User: What surface does this nanobody come to cover on its target, an acylphosphatase from Polyneoptera?

Target sequence: MGVQDVPAAIVSAEFEVFGQVQGVYFTKYCRDLSLQLGIGGWVKNTKTGTIVGKMQGERPKIEQMVDWLSKTGSPGSKIDRCDFGNWEYLARQEFRGFSIRF

Starting nanobody: QVQLQESGGGLVQAGESLRLSCAASGGDSDEVIQGWFRQAPGKEREFVASIRPNGVTGYAMDFVKGRFTISRDNSKNTLYLQMNSLKPEDTAVYYCAALFFDITGNKIKPSEYWGQGTQVTVSS

Co-folded model of the target and the binder:
């Protein structure tokens, strides 16, 4: 049991992205970036025109995802606001990979 | 802004137990202290244990599982870490932490609040 291989806490959050964010491949880019960052969870379009999801991962990776969800988004998107909530520390991710839901 | 105060550390011999406490004050009533971390000399701060708002607990790795127990008393807004069968490698400063979304401004990333820490020293 090596202290040098100390597991980082997993940070879990839910999000909702507002703006011109549907019809611009937002969920695909979100999934692809999440997979690249080792973030588990899911994302979907809502009937009210927003994007919602849940993400779990190491703190530095979650911070990158927060920045992307809040500021960048997919090409062609216009993000007005992203709300985050239900922040938790977890010992382990609850999801294998990251999926688009419908 | 929540203020966190750890207590209960000290010098003990290997095999003994300690119970750490973390009191929270000054935050929103819905903010919940959620985790314990520790930092040994010359090492990075590491996750030890968490308790989710719904009461589900998690532990960093097998080396703390079964020896440490995290709990929370919501009526006192206090987080606990019961540490049994302590070993010299558990020597560290132990910190409690609260994890928030920003409720007072335009912060768009998780914020962590830490106490000052409590020293645990385990001699062989």
């Amino acid at each position: 049991m090596g202290v040098q291989d100390v597991p980082a806490a997993i940070v879990s959050a839910e999000f909702e992205v507002f703006g011109q964010v549907q019809g611009v491949y937002f969920t695909k880019y979100c999934r692809d970036l999440s997979l690249q960052l080792g973030i588990g969870g899911w994302v979907k379009n809502t009937k009210t025109g927003t994007i919602v999801g849940k993400m779990q991962g190491e703190r530095p990776k979650i911070e990158q995802m927060v920045d992307w969800l809040s500021k960048t988004g997919s090409p062609g998107s216009k993000i007005d606001r992203c709300d985050f909530g239900n922040w938790e520390y977890l010992a382990r991710q609850e999801f294998r990979g990251f999926s688009i839901r419908f | 802004q929540v203020q966190l105060q750890e207590s209960g550390g000290g010098l003990v011999q290997a095999g003994e137990s300690l119970r750490l406490s973390c009191a929270a004050s000054g935050g929103d009533s819905d903010e919940v202290i959620q985790g314990w971390f520790r930092q040994a000399p010359g090492k990075e701060r590491e996750f030890v244990a968490s308790i989710r708002p719904n009461g589900v607990t998690g532990y960093a790795m097998d080396f703390v599982k079964g020896r440490f127990t995290i709990s929370r008393d919501n009526s006192k807004n206090t987080l606990y870490l019961q540490m049994n069968s302590l070993k010299p490698e558990d020597t560290a400063v132990y910190y409690c932490a609260a994890l928030f979304f920003d409720i007072t401004g335009n912060k768009i990333k998780p914020s962590e609040y830490w106490g000052q820490g409590t020293q645990v020293t385990v001699s062989s």

Model: The modelled site spans one side of a helix, neighbouring strands, and loops toward both ends of the target chain. Every structure and outcome here is computed, and none is measured in an experiment. Residues are numbered sequentially along each chain, without an antibody numbering scheme. Each variant is compared with the baseline, the best design so far.

User: Suppose Q34K is introduced into the binder's CDR1. What happens to binding?

Model: The starting design has no reliable placement on the target, so Q34 has no assignable partners. Binding would probably weaken. The swap adds a positive charge, but the variant is also unplaced, leaving the cause unclear.

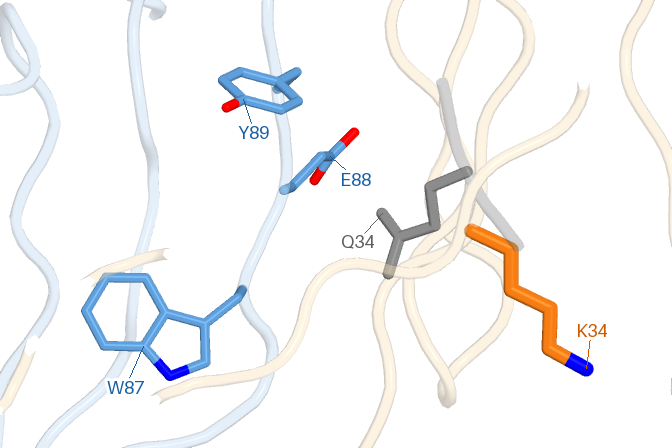
Q34K near target W87, E88 and Y89, with the old side chain gray, the new one orange and target residues blue. The close-ups each come from a single predicted structure, whose polar contacts are dashed; the description keeps to bonds found in a majority of the models.

User: What's the binding outcome of S50N, in CDR2?

Model: The serine's contacts are likewise unknown. A reduction is predicted. Asparagine is a larger polar residue, but without a trustworthy pose the loss cannot be traced to any contact.

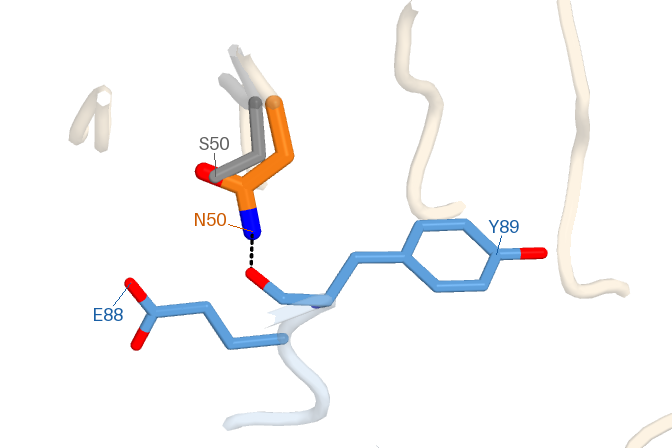
S50N in superimposed binders, with target E88 and Y89.

User: Does S50D weaken or strengthen the association?

Model: It replaces the same unplaced serine and is predicted to weaken it. The pose stays uncertain. Since neutral and acidic replacements both lose, their extra size may be the problem.

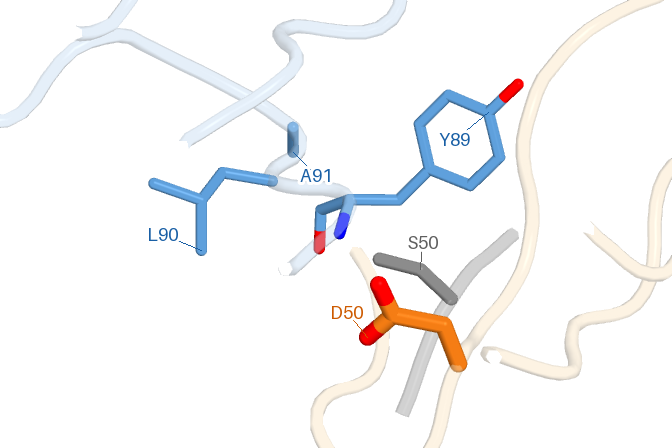
S50D with target Y89, L90 and A91.

User: Is the I108W variant, changed in CDR3, a stronger or weaker binder than the baseline?

Model: I108 has no dependable contacts to go by. Weaker, by prediction. The bulky aromatic ring leaves the binding mode unresolved, so no structural reason emerges.

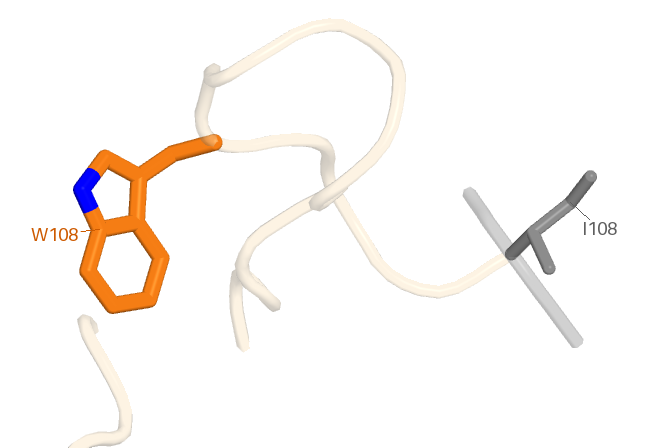
I108W in superimposed binders, with no target residue close enough to draw.

User: Estimate whether R52K, in CDR2, improves, impairs or maintains binding.

Model: What R52 touches in this baseline is uncertain. The swap likely impairs binding, and the variant has no settled pose. Lysine keeps the positive charge, which suggests that charge alone cannot stand in for arginine.

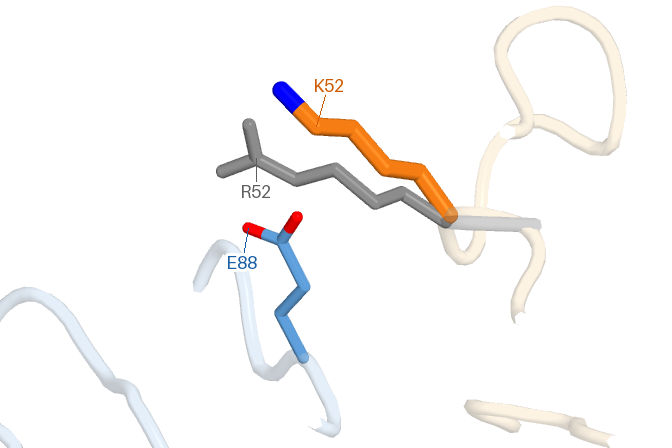
R52K in superimposed binders, with target E88.

User: Is R52G predicted to be the better binder here?

Model: The arginine's partners are still undefined. No, predicted worse, again without a clear placement. Glycine removes the side chain and loosens the backbone. Both swaps lose arginine's reach and branched hydrogen-bonding tip, which may matter here.

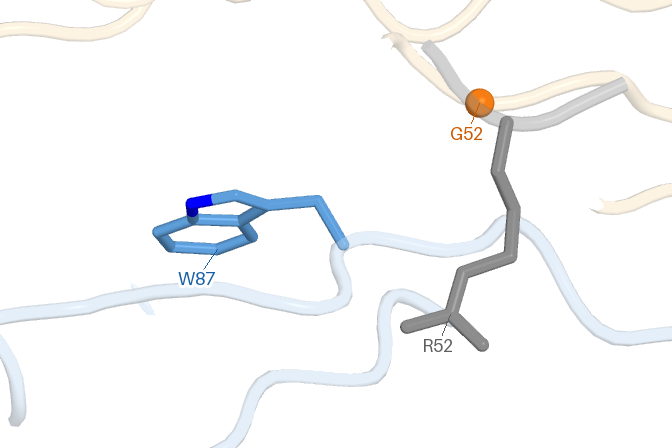
R52G in superimposed binders, with target W87.

User: Suppose F101L goes into CDR3. What happens?

Model: F101 has no identifiable partner in the starting design. Binding would likely improve. The binder now takes a credible pose, with its L101 against target F84. Leucine is smaller and more flexible than phenylalanine, so it may fit this hydrophobic spot more easily. F101L joins the baseline.

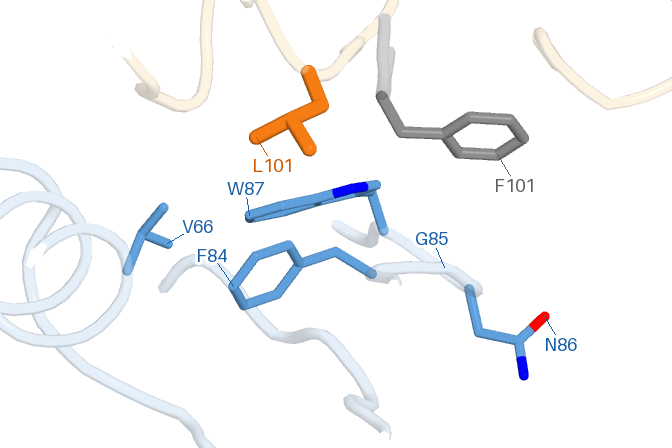
F101L with target V66, F84, N86 and W87.

User: What's the outcome of S111Q, also in CDR3?

Model: Binder S111 only grazes target R59. A large reduction is predicted, and the pose becomes unreliable. Glutamine may need more room than this part of the loop offers, though such a faint contact explains little.

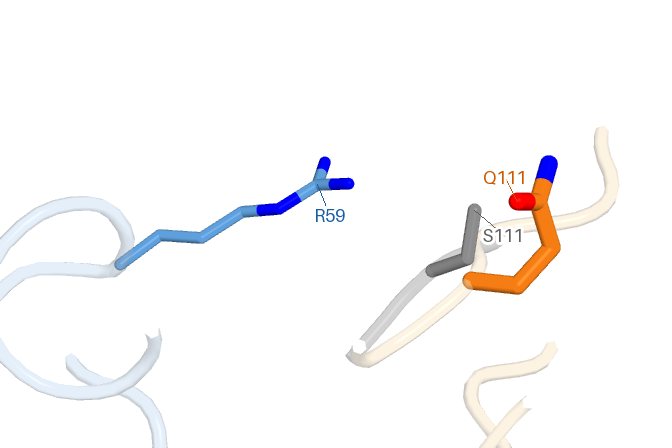
S111Q with target R59.

User: Does L101I weaken or strengthen the association?

Model: Binder L101 rests against target F84. The swap is predicted to do neither. Isoleucine keeps that contact and also reaches target W87, with no clear gain. Either medium-sized aliphatic side chain seems to suit the spot, and the baseline keeps leucine.

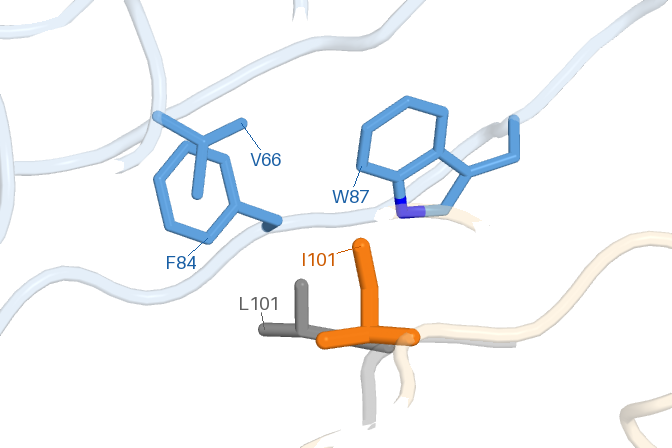
L101I with target V66, F84 and W87.

User: Is G58L, in CDR2, stronger or weaker than the baseline?

Model: Binder G58 lies just within reach of target A91. The variant is predicted to be much weaker, and it cannot be placed reliably. Leucine may crowd the interface, or the backbone may need glycine's freedom.

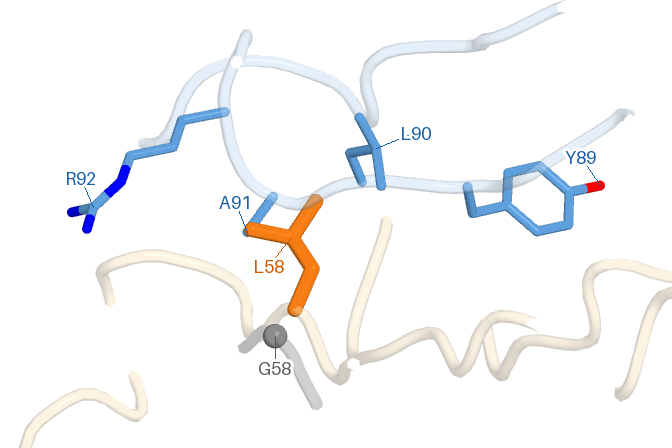
G58L in superimposed binders, with target Y89, L90, A91 and R92.

User: Estimate whether P53V, in CDR2, improves, impairs or maintains binding.

Model: Binder P53 sits against target E88. The swap likely improves binding. Valine touches target N86 as well as E88, and makes a backbone hydrogen bond to E88. Proline has no backbone NH to donate, so replacing it plausibly allows this bond to the target strand. P53V is carried forward alongside F101L.

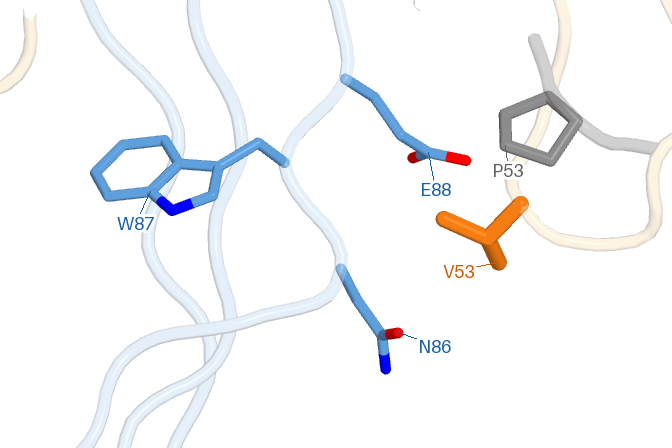
P53V with target N86, W87 and E88.

User: Is K107Y, in CDR3, predicted to be the better binder?

Model: Binder K107 makes only glancing contact with target K71. No, predicted far worse, with no dependable pose. Removing a positive charge near another lysine might seem helpful, and the contacts do not explain the loss.

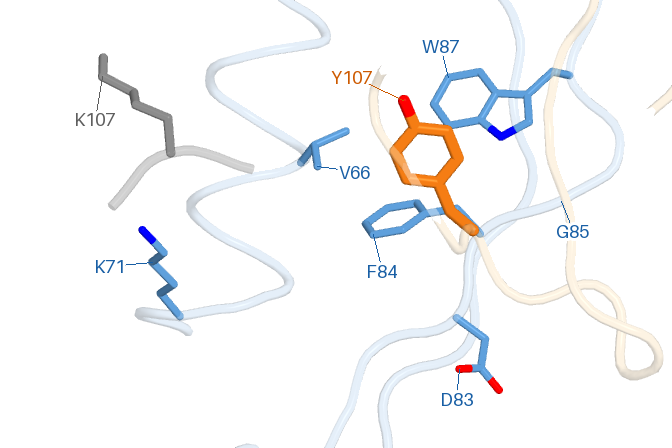
K107Y in superimposed binders, with target V66, K71, F84 and W87.

User: Suppose L101Y is introduced. What happens to binding?

Model: The leucine's partner is still target F84. Binding would probably weaken sharply, and the binder loses its defined placement. Leucine and isoleucine both do better here than phenylalanine or tyrosine, suggesting that a rigid aromatic ring fits poorly.

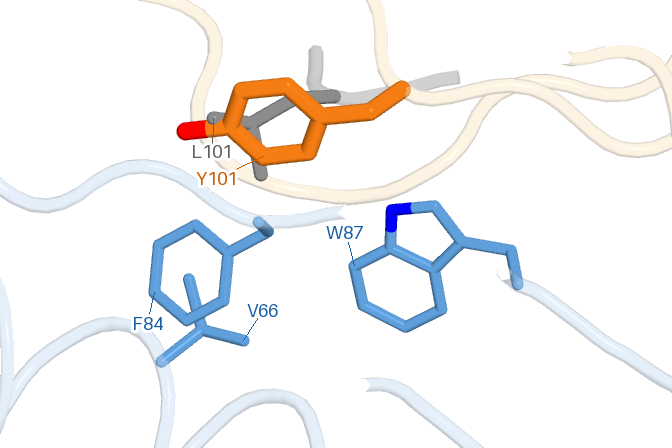
L101Y with target V66, F84 and W87.

User: What's the binding outcome of L99F, in CDR3?

Model: Binder L99 nestles against target W87 and Y89. A reduction is expected. Phenylalanine keeps both contacts and adds target V11 and E88. Touching more residues need not mean fitting better, and the ring may push nearby contacts out of line.

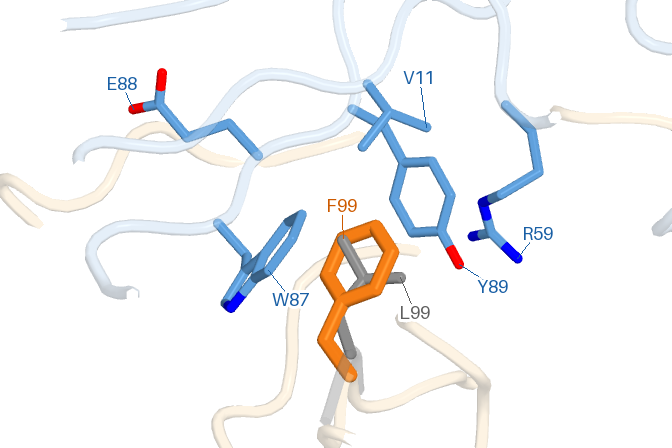
L99F with target V11, W87, E88 and Y89.

User: Does L99W weaken or strengthen the association?

Model: The baseline still has leucine against target W87 and Y89. Tryptophan is predicted to weaken it greatly, leaving no convincing pose. The penalty grows from phenylalanine to tryptophan, as expected if space beside the target's aromatic pair is limited.

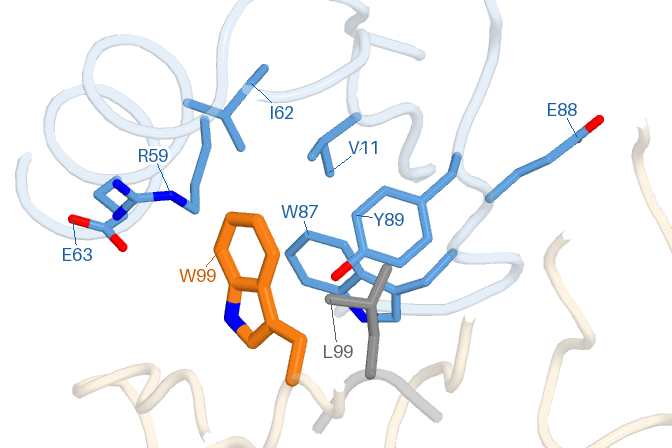
L99W with target V11, I62, W87 and Y89.

User: With P53V now in place, is S111Q stronger or weaker than the baseline?

Model: Binder S111 still just brushes target R59. Weaker, by prediction. This time the pose holds, and glutamine makes the same marginal contact. Losses in both backgrounds suggest a preference for the smaller serine, although the contacts do not show why.

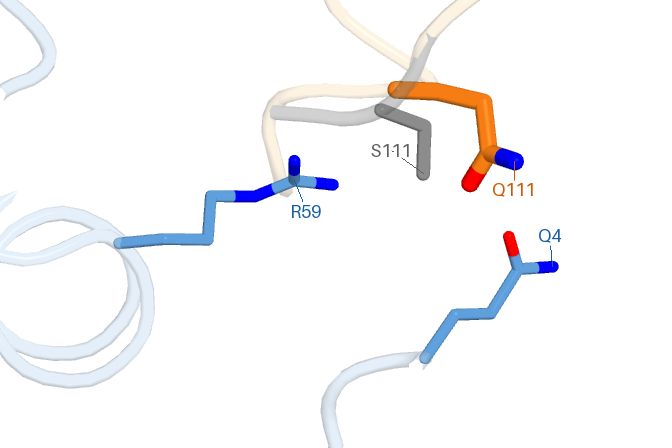
S111Q with target Q4 and R59.

User: Estimate whether E112D, in CDR3, improves, impairs or maintains binding.

Model: Binder E112 forms a salt bridge with target R59 and a hydrogen bond to target Y89. The swap likely improves binding. Aspartate keeps both interactions, so no new partner accounts for the gain. Being one methylene shorter, it may hold the charge in place with less strain or less flexibility to lose. E112D enters the baseline.

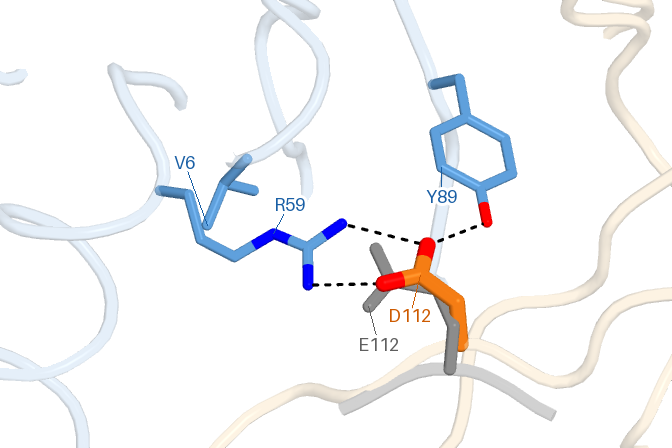
E112D with target V6, R59 and Y89.

User: On this baseline, is K107Y predicted to be the better binder?

Model: Binder K107 remains at the fringe of target K71. No, predicted far worse again, and the placement is uncertain. The repeat suggests that lysine supports the loop's shape or that tyrosine disturbs it.

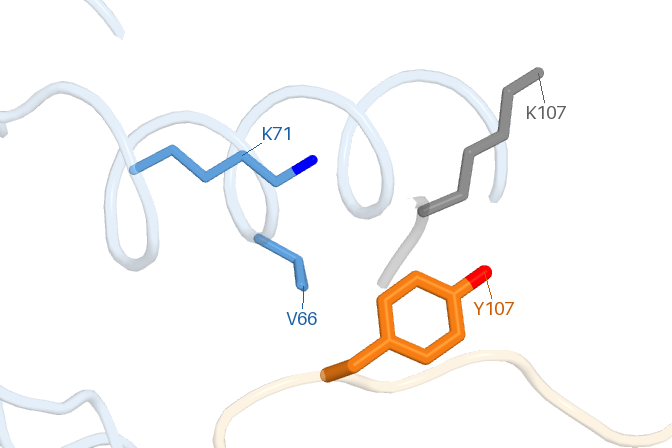
K107Y in superimposed binders, with target V66 and K71.

User: Suppose P110E is introduced into CDR3. What happens?

Model: Binder P110 lies against target R59, E63 and W87, and its backbone hydrogen-bonds to R59. Binding would probably weaken greatly, and no reliable pose remains. Glutamate could in principle pair with target R59, but it gives up proline's compact, rigid ring and may be repelled by target E63.

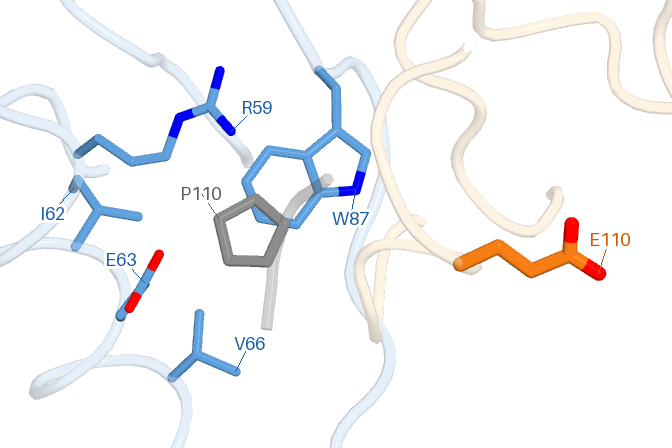
P110E in superimposed binders, with target R59, E63 and W87.

User: Which design comes out best overall?

Model: The one carrying F101L, P53V and E112D. It is predicted to bind far better than the start, with moderate confidence in its modelled interface.

Final sequence: QVQLQESGGGLVQAGESLRLSCAASGGDSDEVIQGWFRQAPGKEREFVASIRVNGVTGYAMDFVKGRFTISRDNSKNTLYLQMNSLKPEDTAVYYCAALFLDITGNKIKPSDYWGQGTQVTVSS

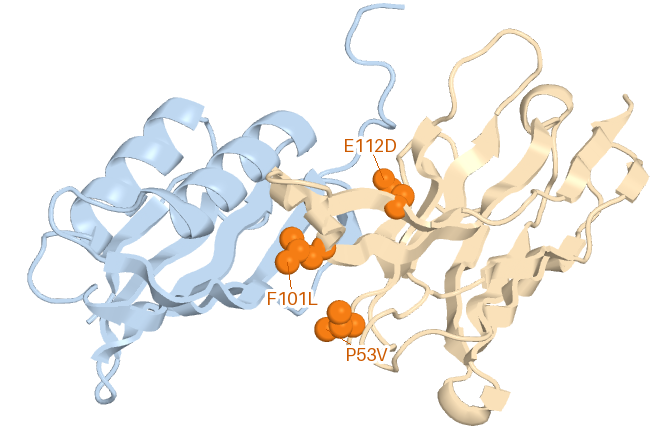
The final complex, with the target pale blue, the binder pale orange and side chains that differ from the start as orange spheres.

User: What does this target want from a binder?

Model: The predictions favor medium-sized aliphatic side chains against the target's aromatic residues. Binder L99 meets target W87 and Y89, while leucine or isoleucine at binder position 101 meets target F84. Binder F37, F47 and A97 also surround target Y89, though no swap tests them.

Along that stretch of the target, they favor hydrogen bonds and complementary charge. In the final model, binder Q34 and S50 bond to the backbone of target W87 and Y89 respectively. Binder V53 makes a backbone hydrogen bond to target E88, and binder R52 forms salt bridges with target E88 and E94. These roles may explain the early losses at binder positions 34, 50 and 52, although those swaps precede any reliable pose.

At the target helix, they favor binder I108 against target V66, a proline at binder position 110 against target R59 and E63, and a short acid at binder position 112 linking target R59 and Y89.

The predictions disfavor aromatic rings at binder positions 99, 101, 107 and 108, the larger side chains tried at 50, 58 and 111, lysine at 34, glutamate at 110, and lysine or glycine in place of R52. Even binder residues that hardly meet the target, such as G58, K107 and S111, can be costly to change.